A glutamine on one helix of Legionella pneumophila small ribosomal subunit protein bS16 sits where all three CDR loops of a designed nanobody meet the target. Each design below makes one mutation in that nanobody and is compared with the baseline, the best sequence so far. All structures and outcomes here are computed predictions, not laboratory measurements.

Target sequence: MVVIRLSRAGAKKRPFYHMVVTDSRKRRDGNYIERIGYFNPVARGQEVKLHIDMDKMTHWQKVGAQLSDRVSALLKEHSKKSETAA

Starting nanobody: EVQLVESGGGLVQPGGSLRLSCAASRFSIRYFIMYWVRQAPGKGLEWVSEISHDGSDTKYPDSVKGRFTISRDNAKNTLYLQMNSLRPEDTAVYYCAAGLFKYSGSGGGSFDYRGQGTLVTVSS

Predicted starting complex, target first:
Amino acid sequence: MVVIRLSRAGAKKRPFYHMVVTDSRKRRDGNYIERIGYFNPVARGQEVKLHIDMDKMTHWQKVGAQLSDRVSALLKEHSKKSETAA
Amino acid sequence: EVQLVESGGGLVQPGGSLRLSCAASRFSIRYFIMYWVRQAPGKGLEWVSEISHDGSDTKYPDSVKGRFTISRDNAKNTLYLQMNSLRPEDTAVYYCAAGLFKYSGSGGGSFDYRGQGTLVTVSS
Repeated sequence: MVVIRLSRAGAKKRPFYHMVVTDSRKRRDGNYIERIGYFNPVARGQEVKLHIDMDKMTHWQKVGAQLSDRVSALLKEHSKKSETAA
Repeated sequence: EVQLVESGGGLVQPGGSLRLSCAASRFSIRYFIMYWVRQAPGKGLEWVSEISHDGSDTKYPDSVKGRFTISRDNAKNTLYLQMNSLRPEDTAVYYCAAGLFKYSGSGGGSFDYRGQGTLVTVSS
């Protein structure tokens, strides 16, 4: 099963996440298929909090990729902020 | 509060056409797979169409393929369904729905958001 999930990359007090495509049926020891974005929960000012390559997301959706619960919740909340902020 | 509001339903003769619209508010549809689903009186919910985030991939069941066309305009935060060659069996309440990556293959899966519906009646 192919899953889009968050992979922690930041320091202990500076969390940062890559959004990565993984195969849950294989190894999980830091190897992933592809990075498609990132999430910076502590983004400030003009820093981008969430970035997703939508072309890549669409590609993986077409081949049956699932979203992890964390990614799903993140996108749902982000979608509301994007609409109200615009 | 998040809303999806469908419009464009009505009474039409067999063979006729209708264009449905779905306006989203308080959330951006650009991150969601969008759907049209319908429910005939006394029946269960039936999947009618699916469209990917950027509109590049569309899917239809055989019952409507070739007659219905789903489209989206992410800049206007709106989803559409063009229905041609309508038949009496297309009579139903049509709902706009949004889901994150919830393609299960069975249709009618769980949606994150769904509107209140618009009635389409196809009758002579």

Numbering runs sequentially along each chain rather than by an antibody scheme, and the target's glutamine is Q61.

## Design 1: L100R

L100R, in CDR3, gives a large predicted loss. The leucine rests against S72, L75 and K76 on a target helix, whereas the arginine variant cannot be placed reliably. A positive charge beside K76, replacing a compact nonpolar group, is a plausible cause.

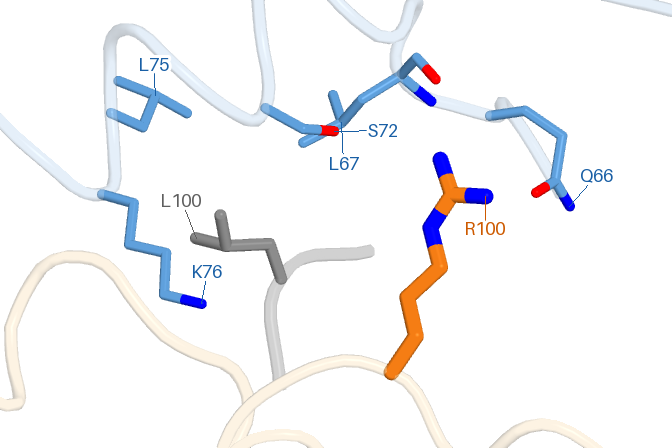
L100R overlaid on the baseline pose near target Q66, L67, S72, L75 and K76, with the old side chain gray, the new one orange and target residues blue. In every panel, a dashed line is a polar contact in that particular model; the text follows the consensus of the predictions, so the two can differ.

## Design 2: F32R

With F32R in CDR1, computed binding goes down sharply. The original ring lies against target S79, and without it no dependable binding mode emerges. Arginine probably cannot supply the flat surface that covers this spot and may also support the loop.

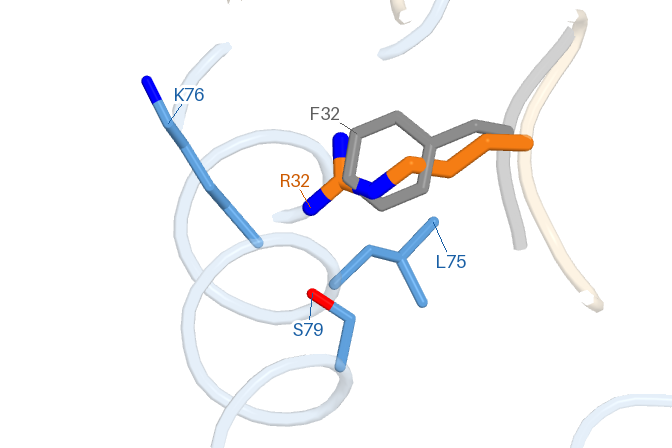
F32R overlaid on the baseline pose beside target L75, K76 and S79.

## Design 3: H53L

H53L, in CDR2, scores far below the baseline. Histidine touches target M54 and M57 while hydrogen bonding to Q61. Leucine could suit the methionines, but its side chain cannot form that bond, which may be why the docking becomes uncertain.

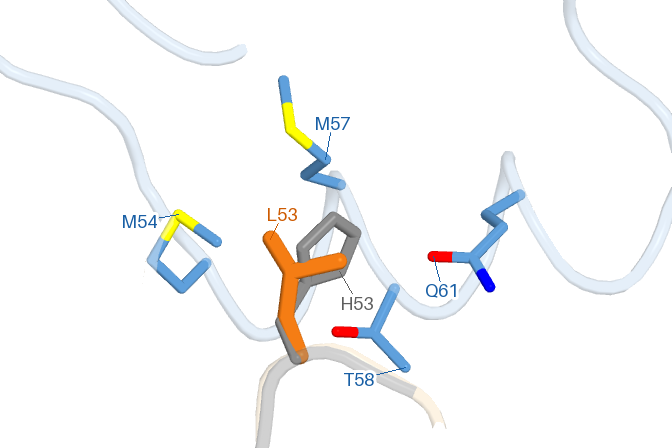
H53L overlaid on the baseline pose among target M54, M57, T58 and Q61.

## Design 4: L100F

L100F is computed to be strongly unfavorable. Leucine's fit against target S72, L75 and K76 gives way to an ill-defined complex. Since both an aromatic and a charged replacement fare badly, leucine's size and shape probably matter along with its hydrophobicity.

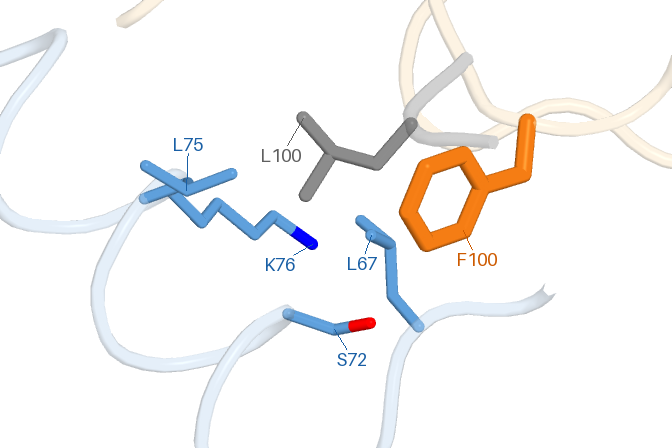
L100F overlaid on the baseline pose near target L67, S72, L75 and K76.

## Design 5: D57E

D57E, in CDR2, scores about level with the baseline and is not kept. Either acid lies against target K62, so the extra methylene preserves the charge without finding a new partner.

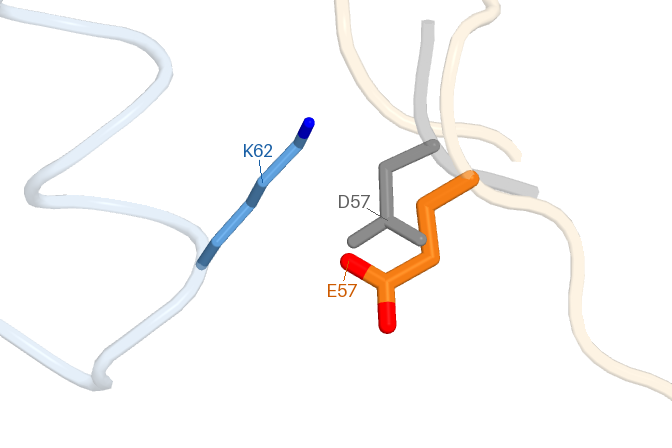
D57E beside target K62.

## Design 6: F101M

The modelled interface deteriorates greatly with F101M in CDR3. Phenylalanine nestles among target I4, M57, W60, Q61, A65 and L67, while the methionine variant has no trustworthy placement. In this baseline, a flexible, largely nonpolar chain seems to offer nothing that makes up for the ring's broad contact.

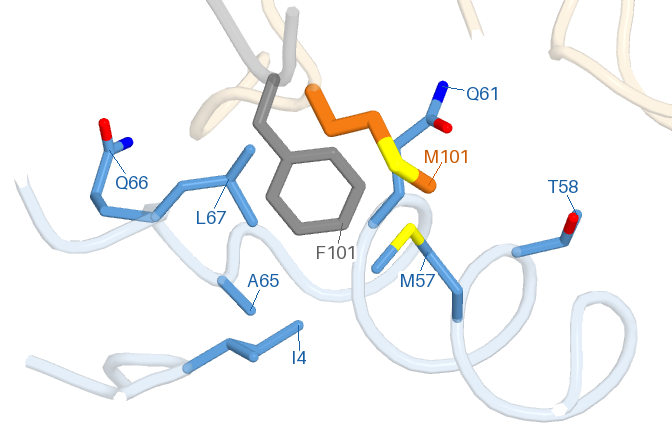
F101M overlaid on the baseline pose near target I4, M57, Q61, A65 and L67.

## Design 7: R30A

R30A, in CDR1, leaves computed binding essentially unchanged. Arginine and alanine both only graze target M54, suggesting that the long side chain contributes little. The starting sequence remains the baseline.

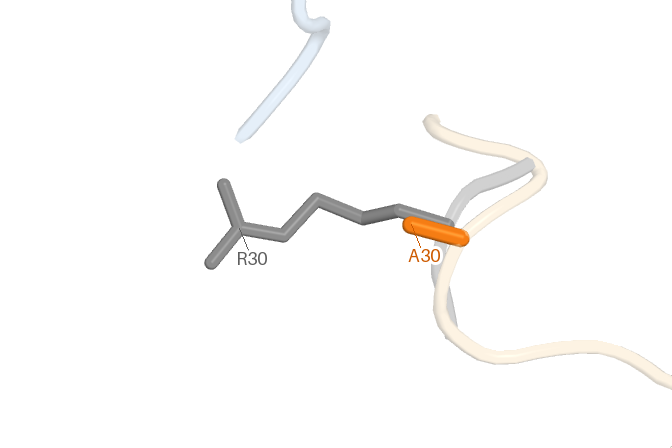
R30A, with no target residue close enough to draw.

## Design 8: K102R

K102R, in CDR3, brings a predicted gain. Lysine has no consistent partner on the target, but arginine forms a salt bridge with D69. The charge is the same, so the benefit likely comes from arginine's longer reach and its broad guanidinium group, which pairs well with a carboxylate. K102R enters the baseline.

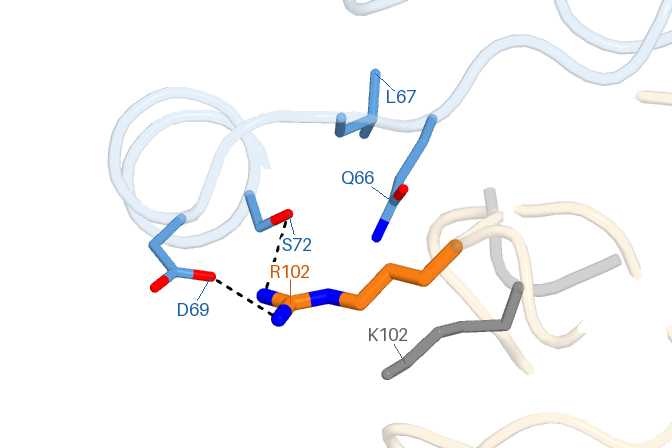
K102R near target Q66, L67, D69 and S72.

## Design 9: D54N

Computed binding goes up with D54N in CDR2. The aspartate holds a negative charge close to target D55, whereas asparagine hydrogen bonds to D55 and rests against T58. An amide of nearly the same size appears to turn repulsion into attraction. The baseline becomes D54N/K102R.

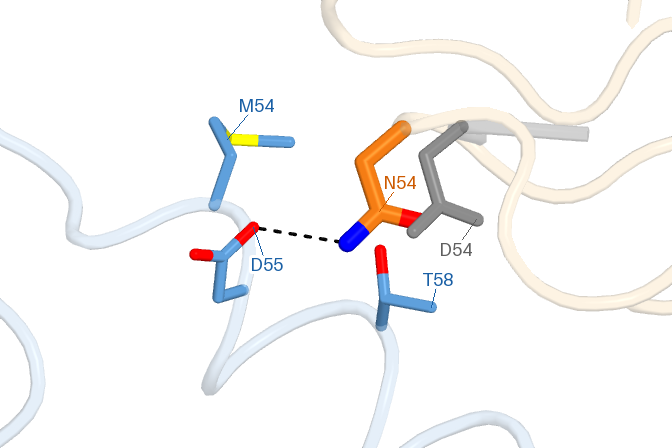
D54N beside target M54, D55 and T58.

## Design 10: F101N

F101N scores above the baseline. By this stage the phenylalanine contacts only target L67, a much smaller role than it has in the starting complex. Asparagine keeps that contact and adds a hydrogen bond to the L67 backbone, which plausibly outweighs losing the ring. A position's role can shift as mutations accumulate, so its contacts are worth rechecking. The baseline is now D54N/F101N/K102R.

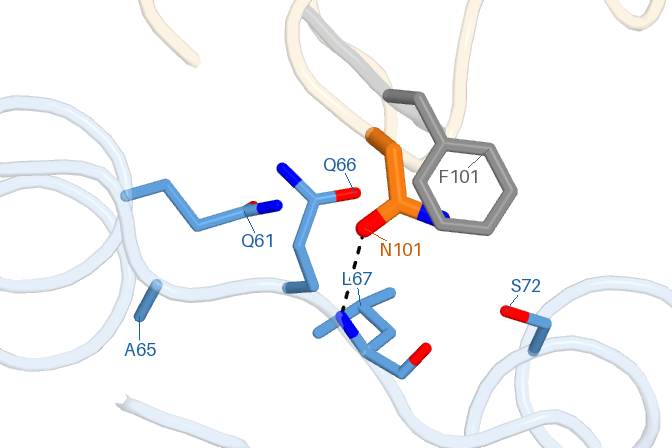
F101N near target Q61, A65, Q66, L67 and S72.

## Design 11: F27R

F27R, in CDR1, causes a steep predicted loss. The ring lies across target S79 and K80, and with arginine the nanobody finds no convincing orientation. The mutation probably sacrifices packing while bringing a positive charge close to K80.

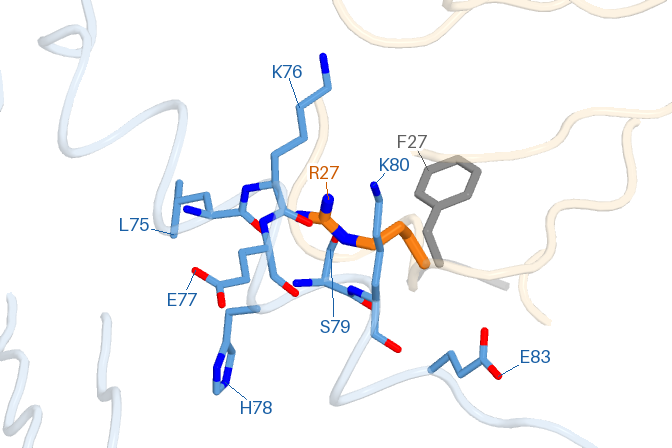
F27R overlaid on the baseline pose near target K76, S79, K80 and E83.

## Design 12: N101L

N101L is computed to be unfavorable. Leucine still touches target L67 but loses the hydrogen bond to its backbone, and nanobody Y113 loses contact with target K76. Because leucine and asparagine are similar in size, the comparison suggests that the amide is what counts here.

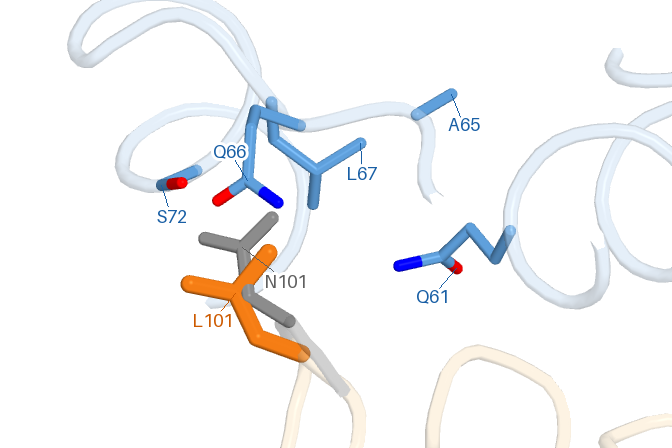
N101L near target Q61, A65, Q66, L67 and S72.

## Design 13: H53S

With H53S, the modelled interface deteriorates. Serine retains the hydrogen bonds that histidine now makes to target T58 and Q61, but gives up the ring's packing against M54, M57 and Q61.

The effects spread. Nanobody Y31 gains hydrogen bonds to target Q61 and H78, and nanobody I33 meets Q61, while nanobody N101 and Y113 lose their packing against target L67 and K76, respectively. The new contacts apparently do not repay the lost ones.

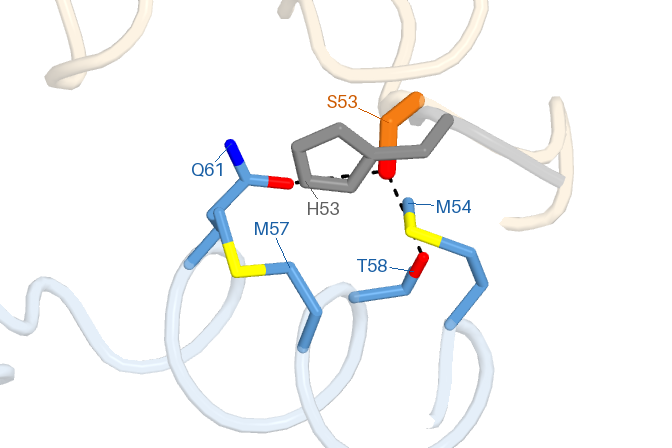
H53S among target M54, M57, T58 and Q61.

## Design 14: R26D

R26D, in CDR1, is computed to be roughly neutral and is not carried forward. Arginine's backbone hydrogen bonds to target E83, whereas aspartate only brushes K80 and E83. Tolerance of both a lost bond and a reversed charge suggests that this position is peripheral.

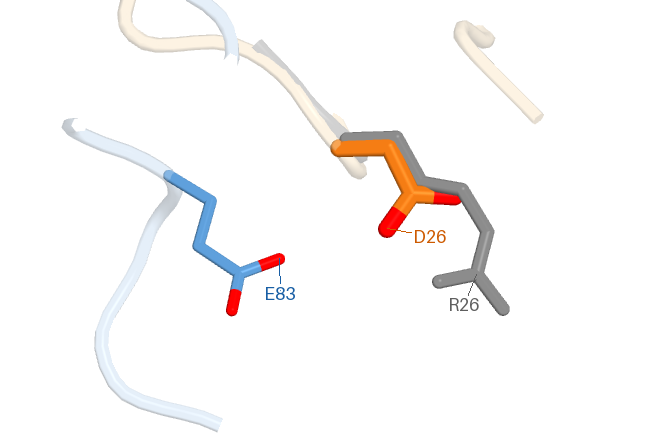
R26D beside target E83.

## Design 15: H53T

H53T scores below the baseline. Threonine keeps contact with target M54 and a hydrogen bond to T58, but no longer engages M57 or Q61. Together with leucine and serine, it suggests that histidine suits this spot by offering packing surface and polar atoms in one side chain.

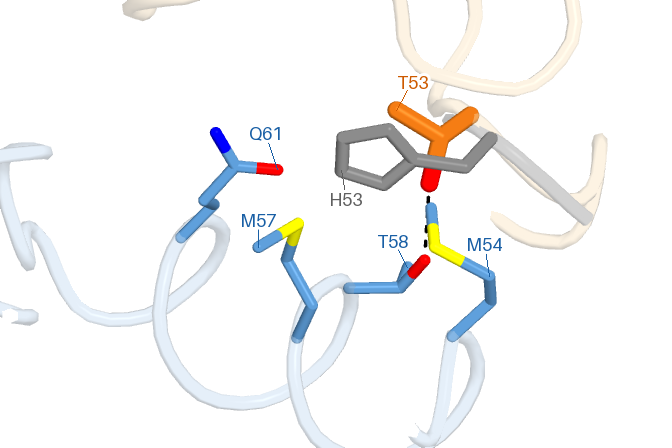
H53T among target M54, M57, T58 and Q61.

## Design 16: D57N

Computed binding holds about steady with D57N, so the baseline stands. Asparagine stays against target K62 and adds a hydrogen bond to it. That bond may simply offset the lost attraction between opposite charges.

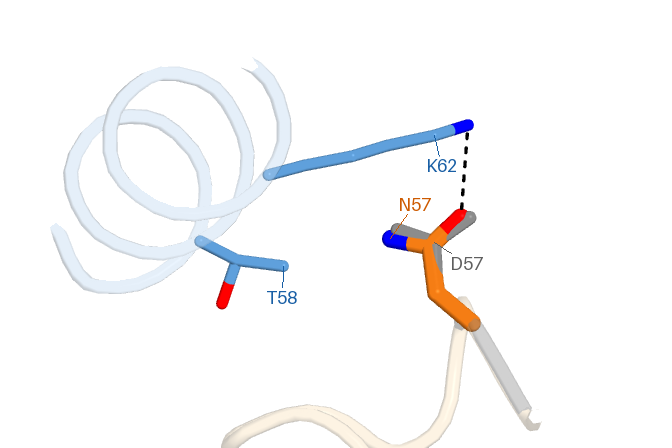
D57N near target T58 and K62.

## The resulting nanobody

The best design overall is D54N/F101N/K102R, whose predicted binding is far above that of the start and whose interface is modelled with confidence.

Final sequence: EVQLVESGGGLVQPGGSLRLSCAASRFSIRYFIMYWVRQAPGKGLEWVSEISHNGSDTKYPDSVKGRFTISRDNAKNTLYLQMNSLRPEDTAVYYCAAGLNRYSGSGGGSFDYRGQGTLVTVSS

In this complex, nanobody R102 hydrogen bonds to the backbone of target K62. Its earlier salt bridge to D69 is absent, so the contact that accompanies a gain need not survive later mutations.

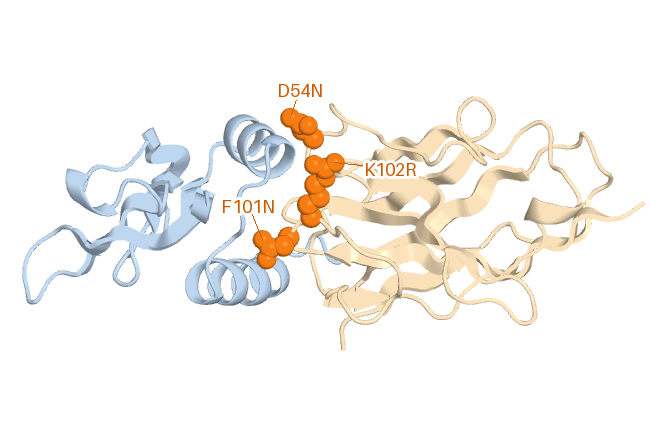
The whole final complex, with the target pale blue, the nanobody pale orange and the D54N/F101N/K102R side chains as orange spheres.

## What this target wants

Along the target helix from S72 to K80, the predictions favor nonpolar cover from the nanobody: aromatic rings at 27 and 32, and leucine at 100. Arginine at any of these positions, or a bulkier ring at 100, brings a large predicted loss. Nanobody Y31, D112 and Y113 also contact this helix, although no mutation tests them.

Around target M54 to Q61, the predictions favor histidine at nanobody position 53, which both packs and hydrogen bonds, over leucine or a small hydroxyl side chain. At position 54 they prefer a neutral amide to an acid facing target D55.

Near target L67, the preferred CDR3 residues are arginine at 102 and, with D54N/K102R in place, asparagine at 101 to bond with the target backbone. Methionine and leucine at 101 each score below their own baselines. Nanobody positions 26, 30 and 57 tolerate the mutations tried, but offer no predicted gain from them.